The binder covers a largely nonpolar patch on ribosomal silencing factor RsfS, where the face of a β-sheet meets helical segments, with polar and acidic residues around the rim.

Target sequence: MDNFNDSKALAIEIAKILDKKKAQDVRVLKVESLTVLTDYFVIASGTSTTQVASLADEVEYELSQRGLEPYSTEGHDTKNWVLLDYSNVIVHVFVPNSRAYYDLEHLWADGEPVDISEYLTPDSSIE

Starting minibinder, 82 residues: MTVLEAAKEALELLQKREFSEEEKERSTELMDKILEEIPDEIDEELGEFFRSLRNTDFDSGSMGRAYFVGMGQLNQIIKRLQ

Predicted structure:
């Protein structure tokens, strides 16, 4: 049974989808203490605008198959940064230079990183 | 109104996902005031990002991305000015 009311479980599920689809630098950040509007960010990179779009589409597709649609989406026109708003979890997929430019992880650095190493591809213990 | 007061009001306005036209106008007014009056030391780090995001759609349709960058920047501005 899918537990989309568990914000942490949803964030981890999305991180797993992105990792399986070969996203780079997948991170989960707990922001619940910093804003009332969402609980977690899931942040990842694609190597190109094409991969960014493909990663975002895969998340939408897999979650839609389980009955979950985003509240809103943004960035499909340029694909340098695609945002999927699942209400209590916000997904951010960037090309690398957009990720560095906006530096969202720095702006929200008071958030709590979530250790997702056990859920990702298992050939490295370095996170 | 001080820059600190404008930043706090803007941050409170951004605590929702949908805005009336009056709220969008107020948010734009507050952002413009912050950009015009923010101390030079802070402006060098944050003002350029703020201006860039505002110009791309903060008040008309890009609330998701602009929202999360803008809130992060407002928090940093408030922390620096207190």
């Amino acid at each position: 049974m899918d537990n989309f009311n568990d914000s942490k479980a949803l964030a981890i599920e999305i991180a797993k989808i992105l990792d399986k689809k070969k996203a780079q630098d997948v991170r989960v950040l707990k922001v619940e203490s910093l804003t009332v509007l969402t609980d977690y960010f899931v942040i990842a990179s694609g190597t190109s605008t094409t991969q960014v779009a493909s990663l975002a589409d895969e998340v939408e597709y897999e979650l839609s198959q389980r009955g979950l649609e985003p509240y809103s989406t943004e960035g499909h026109d340029t694909k340098n940064w695609v945002l999927l708003d699942y209400s209590n979890v916000i997904v951010h997929v960037f090309v690398p230079n957009s990720r560095a430019y906006y530096d969202l992880e720095h702006l929200w650095a008071d958030g709590e990183p979530v250790d997702i190493s056990e859920y990702l591809t298992p050939d490295s213990s370095i996170e | 109104m001080t820059v600190l007061e404008a930043a706090k009001e803007a941050l409170e306005l951004l605590q929702k996902r949908e805005f009336s036209e009056e709220e969008k106008e107020r948010s734009t007014e507050l952002m413009d005031k912050i950009l015009e009056e923010i101390p030079d030391e802070i402006d060098e780090e944050l003002g350029e990002f703020f201006r860039s995001l505002r110009n791309t759609d903060f008040d008309s349709g890009s609330m998701g991305r602009a929202y999360f960058v803008g809130m992060g920047q407002l928090n940093q501005i408030i922390k620096r000015l207190q």

All structures and binding changes here are computed predictions, not experimental observations.

At the start, the binder's fourth helix lays Phe68 on the target's Phe41, Leu83 and Ile90, and pairs Arg65 with the target's Glu74. The third helix and a loop carrying binder residues Gln15 and Arg17 add further contacts. Each mutant is made from, and compared with, the best design so far, called the template.

## Mutant 1: Position 15

With Gln15→Asn, predicted affinity is about unchanged. The shorter amide in this binder loop keeps the hydrogen bond to the target's Thr35, and trades packing against neighbouring Val36 for a bond to its backbone. The two arrangements appear equivalent, and the template stays.

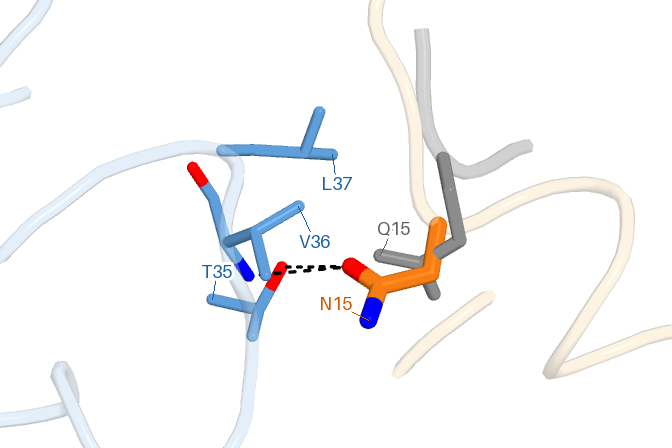
Gln15→Asn, with the old side chain gray, the new one orange, and target residues Thr35, Val36 and Leu37 blue. Only one of the repeated predictions is pictured each time, with dashes for its possible hydrogen bonds; the text goes by what most predictions agree on, which may be fewer bonds.

## Mutant 2: Positions 17 and 68

Arg17→Phe/Phe68→Trp ranks level with the template. In the loop, phenylalanine gives up arginine's salt bridge to the target's Asp85 and its packing against Tyr71. On helix 4, tryptophan leaves the target's Leu83 but reaches Leu37, Thr38 and Trp108. Broader packing may offset the loop's losses.

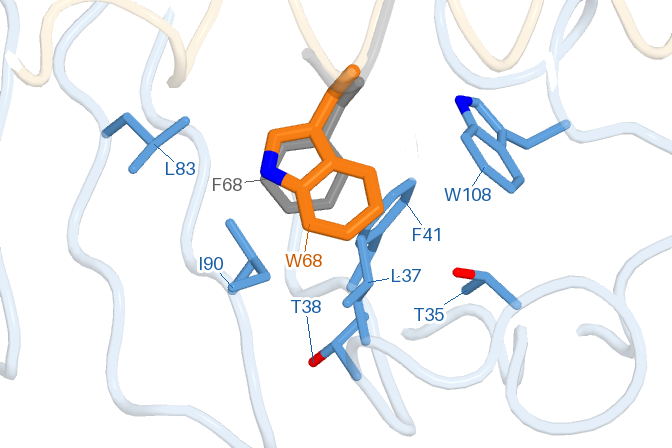
Phe68→Trp among target residues Leu37, Thr38, Phe41, Leu83, Ile90 and Trp108.

## Mutant 3: Positions 49 and 72

Phe49→His/Gly72→Asp ranks lower. The mutant cannot be placed reliably, so only the old contacts offer clues. The binder's Phe49, on helix 3, rests against the target's Tyr101, while Gly72, on helix 4, grazes the target's Leu107 and Trp108. Burying a charge beside those nonpolar groups is plausibly costly, though histidine may contribute.

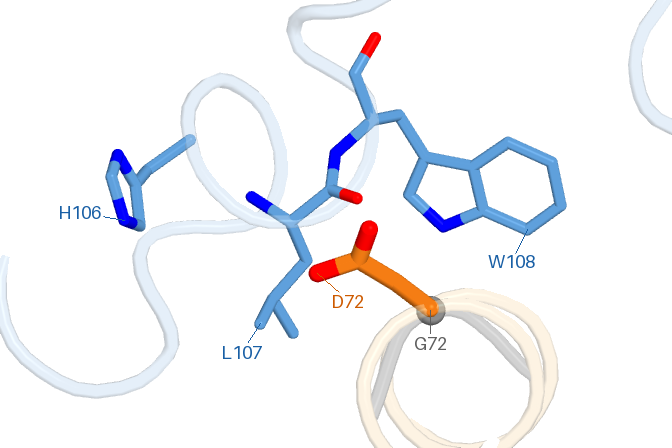
Gly72→Asp laid onto the template's pose, beside target residues His106, Leu107 and Trp108.

## Mutant 4: Positions 65 and 67

The modelled interface holds steady under Arg65→Tyr/Tyr67→His, both on helix 4. Tyr65 forfeits the salt bridge to the target's Glu74, but keeps its backbone hydrogen bond there and still lies against Trp81. His67 only brushes the target's Leu37, where tyrosine sat firmly. Neither lost interaction seems essential.

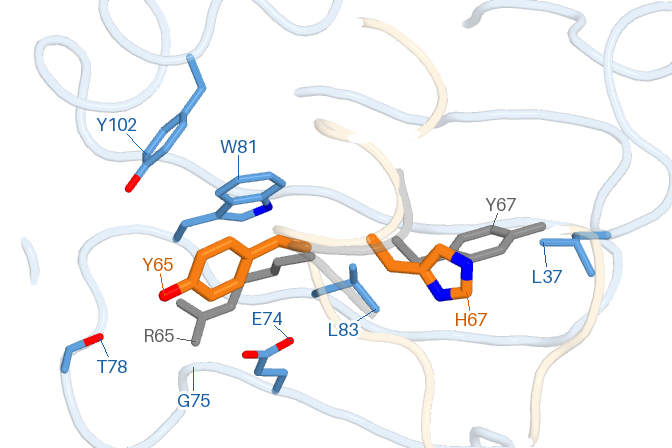
Arg65→Tyr/Tyr67→His with target residues Leu37, Glu74, Trp81 and Leu83.

## Mutant 5: Positions 68 and 76

Phe68→Leu/Gln76→Ser makes little difference to predicted affinity. Leucine retains the target's Phe41 and the backbone bond to Trp108, but falls short of Leu83 and Ile90. Further along helix 4, serine drops a faint contact with the target's Leu107. The contacts do not explain why thinner packing is tolerated.

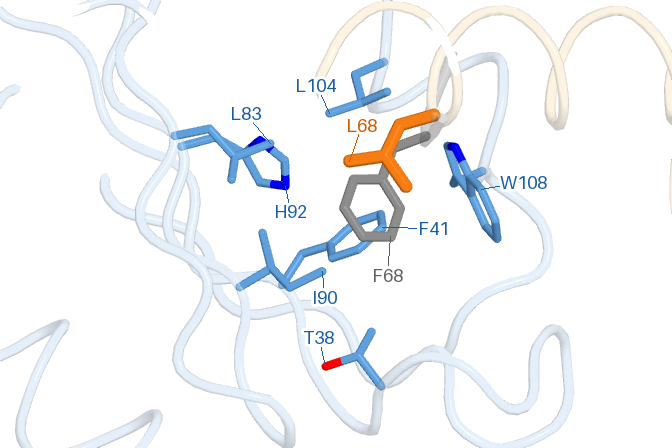
Phe68→Leu with target residues Phe41, Leu83, Ile90 and Trp108.

## Mutant 6: Positions 15 and 52

Combining Gln15→Asn/Ser52→Ile leaves the ranking much as it was. Asparagine again bonds to the target's Thr35 and the backbone of Val36. Binder position 52, on helix 3, makes no lasting contact as either residue, so the added hydrocarbon apparently goes unused here.

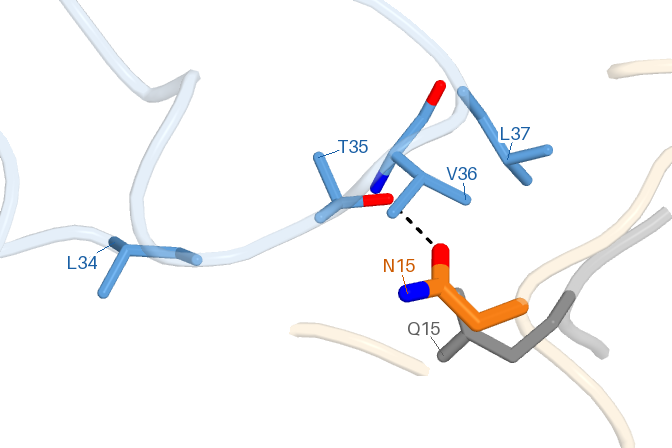
Gln15→Asn beside target residues Leu34, Thr35, Val36 and Leu37.

## Mutant 7: Positions 59 and 65

Asp59→Glu/Arg65→Pro ranks about the same. Neither acid at binder loop position 59 engages the target. Proline, with no charge or backbone NH, loses both polar links to the target's Glu74 and keeps only packing against Trp81. A new contact between the binder's Val69 and the target's Tyr102 may partly compensate.

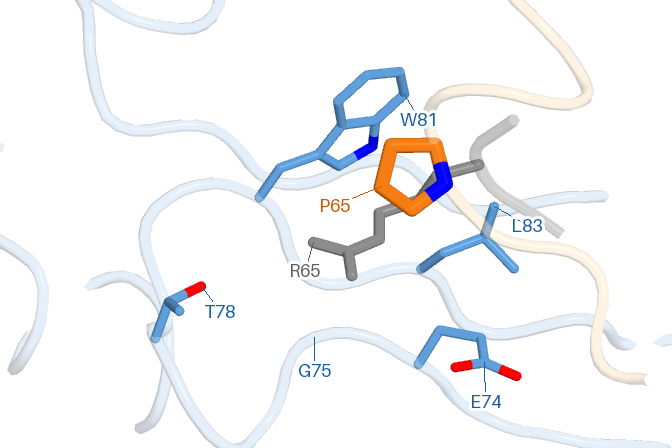
Arg65→Pro near target residues Glu74, Trp81 and Leu83.

## Mutant 8: Positions 63 and 69

With Met63→Ala/Val69→Glu on helix 4, the modelled interface deteriorates, and no dependable bound arrangement emerges. In the template, Met63 only skims the target's Glu74, whereas Val69 nestles against the target's Trp81 and Leu107. A carboxylate in that oily setting is the likelier cause, although the changes are not tested separately.

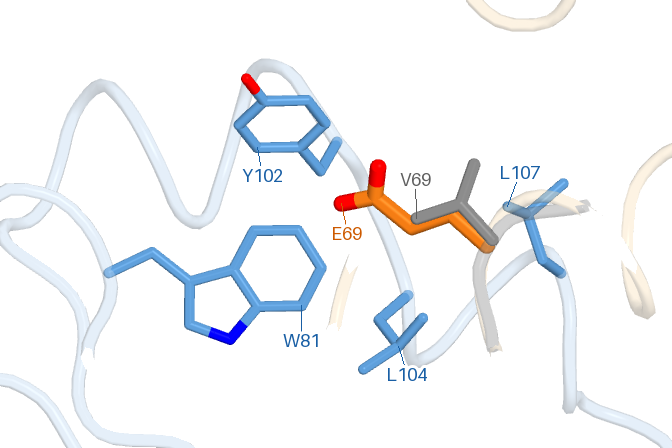
Val69→Glu laid onto the template's pose, among target residues Trp81, Tyr102, Leu104 and Leu107.

## Mutant 9: Positions 62 and 73

Ser62→Asn/Gln73→Ala increases predicted affinity greatly and becomes the template. Both new helix 4 residues make only glancing contact, asparagine with the target's Tyr71 and Ser72, and alanine with its Leu107, against which glutamine had pressed. Elsewhere, the binder's Phe49 gains the target's Leu107, and its Val69 gains the target's Tyr102. Removing a long polar side chain may let nonpolar neighbours settle closer, but neither change can take sole credit.

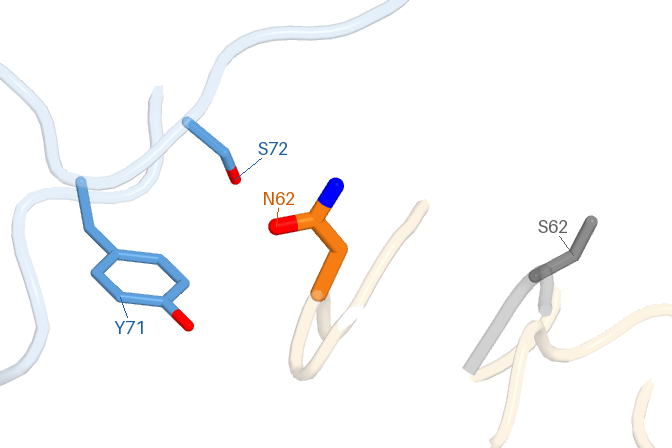
Ser62→Asn near target residues Tyr71 and Ser72, with the old binder laid onto the new pose.

## Mutant 10: Positions 69 and 76

Val69→Leu/Gln76→Arg roughly ties with the new template. Like valine, leucine lies against the target's Trp81 and Tyr102. Arginine exchanges hydrogen bonds to the target's backbone at His106 and Leu107 for a salt bridge with Asp110, apparently an even trade.

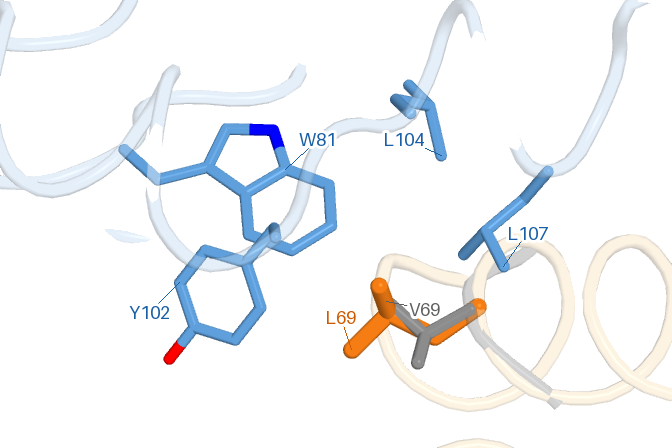
Val69→Leu among target residues Trp81, Tyr102, Leu104 and Leu107.

## Mutant 11: Positions 60 and 72

After Ser60→Phe/Gly72→Leu, predicted affinity hardly moves. The loop phenylalanine finds no stable partner, while leucine reaches the target's Leu34, Leu104, Leu107 and Trp108. However, the binder's Phe68 loses its hold on the target's Trp108, and its Val69 leaves the target's Trp81. Filling this space may displace as much as it adds.

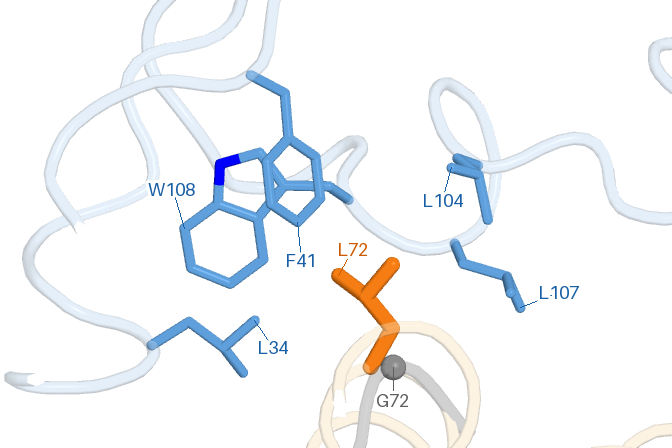
Gly72→Leu with target residues Leu34, Phe41, Leu104, Leu107 and Trp108.

## Mutant 12: Positions 49 and 68

Phe49→Lys/Phe68→Tyr improves the modelled interface, and both changes are carried forward. Lysine preserves packing against the target's Tyr102 and Leu107 while adding hydrogen bonds to the backbone of Tyr101 and Tyr102. Tyrosine keeps the target's Phe41, Ile90 and Trp108 but loses Leu83. Lysine's combination of a hydrocarbon stem and a polar tip may explain the gain, though tyrosine's share is unknown.

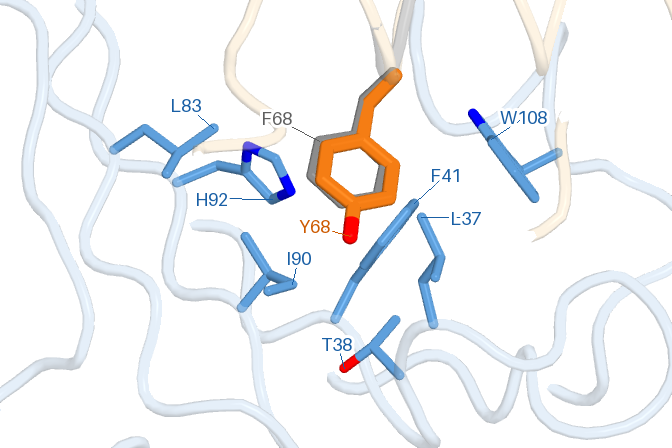
Phe68→Tyr among target residues Phe41, Leu83, Ile90, His92 and Trp108.

## Mutant 13: Positions 15 and 65

For Gln15→Ser/Arg65→Lys, predicted affinity decreases. Serine loses glutamine's hydrogen bonds to the target's Leu34, Thr35 and Val36. Lysine keeps arginine's contacts except the salt bridge to the target's Glu74. Since mutants with tyrosine or proline at 65 gave up that bridge without evident cost, the short serine is the stronger suspect.

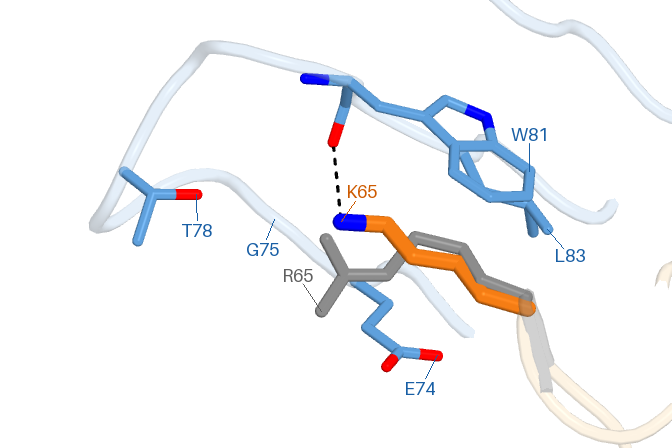
Arg65→Lys beside target residues Glu74, Trp81 and Leu83.

## Mutant 14: Position 75

Asn75→Leu ranks higher and becomes the template. Asparagine on helix 4 scarcely meets the target's Leu34, Leu107 and Trp108, whereas leucine sits snugly against Leu34 and Trp108. This lone change earns the credit, probably by covering nonpolar surface with a matching side chain.

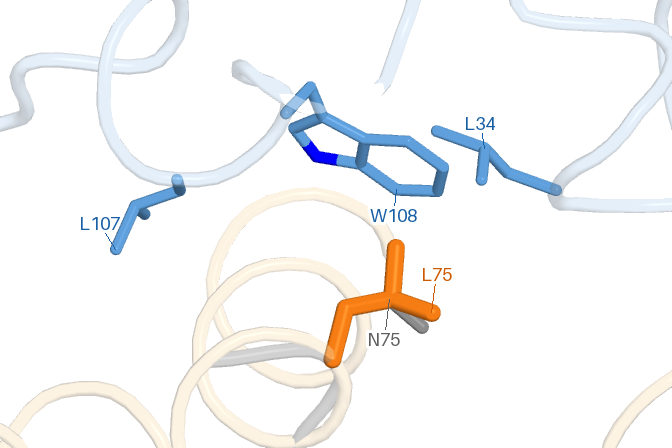
Asn75→Leu with target residues Leu34, Leu107 and Trp108.

## Mutant 15: Positions 15 and 62

Under Gln15→His/Asn62→Gly, the modelled interface deteriorates. Histidine keeps the bond to the target's Leu34 backbone but loses those to Thr35 and Val36. Glycine surrenders packing against the target's Ser72, and its flexibility may loosen helix 4. Either loss could be responsible, and the template stands.

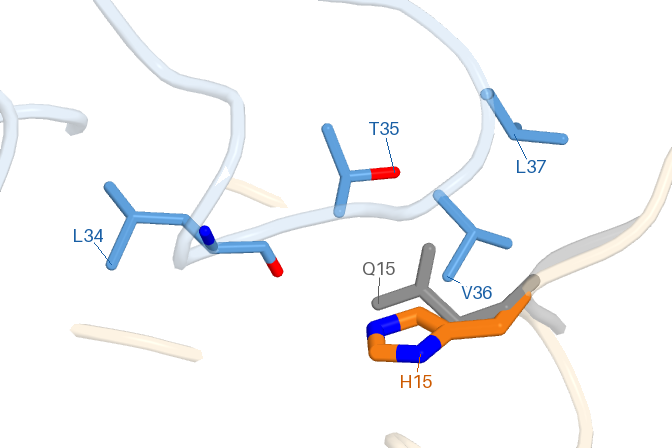
Gln15→His beside target residues Leu34, Thr35, Val36 and Leu37.

## Mutant 16: Positions 52 and 63

With Ser52→Ile/Met63→Phe, predicted affinity increases, and the pair is kept. Isoleucine, idle in mutant 6, now meets the target's Tyr102. Phenylalanine abandons methionine's contact with the target's Leu37 and only grazes Glu74. Meanwhile, the binder's Arg17 gains hydrogen bonds to the target's backbone at Leu37 and Ser87, though binder residues Gln15 and Lys49 lose some bonding. The benefit may come from the new packing, the rearranged loop contacts, or both.

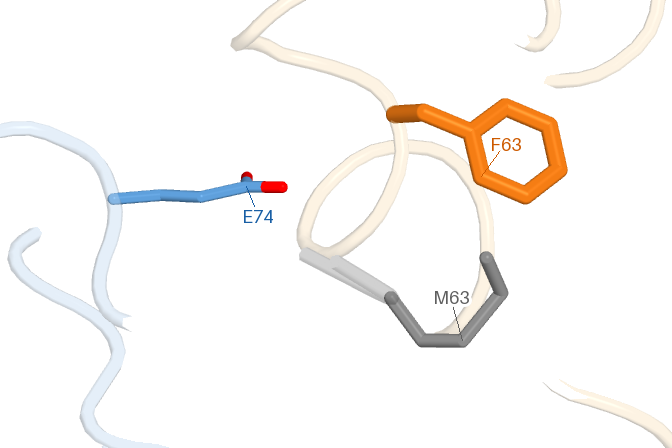
Met63→Phe near the target's Glu74, with the old binder laid onto the new pose.

## The resulting design

Mutant 16 is the best overall and ranks far higher than the start, with a confidently predicted interface. It carries Phe49→Lys/Ser52→Ile/Ser62→Asn/Met63→Phe/Phe68→Tyr/Gln73→Ala/Asn75→Leu.

Final sequence: MTVLEAAKEALELLQKREFSEEEKERSTELMDKILEEIPDEIDEELGEKFRILRNTDFDSGNFGRAYYVGMGALLQIIKRLQ

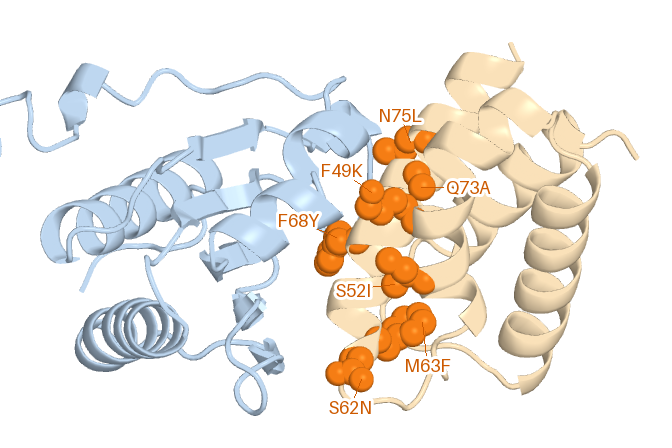
The final complex, with the target pale blue, the binder pale orange, and side chains that differ from the start as orange spheres.

## What RsfS wants from a binder

The predictions favor a hydrophobic face on helix 4. Binder position 68 covers the target's Phe41 with a bulky side chain, tyrosine in the best design. Valine or leucine at 69 suits the target's Trp81 and Tyr102, while the binder's Met71 and Leu75 cover the target's Trp108. Leu75 is the only individually demonstrated gain in the ranking; the largest step comes from Asn62 together with a small Ala73.

Around that core, the models favor an amide at binder position 15 for the target's Thr35 loop, and retain Arg17 and Lys79 opposite the target's Asp85 and Asp110. On helix 3, Lys49 and Ile52, each introduced with a partner change, engage the target around Tyr102. Binder position 65 is more tolerant than its rich contacts suggest.

The lower-ranked mutants, all paired changes, argue against acidic side chains at binder positions 69 and 72, against sacrificing hydrogen bonds at 15, and possibly against glycine at 62.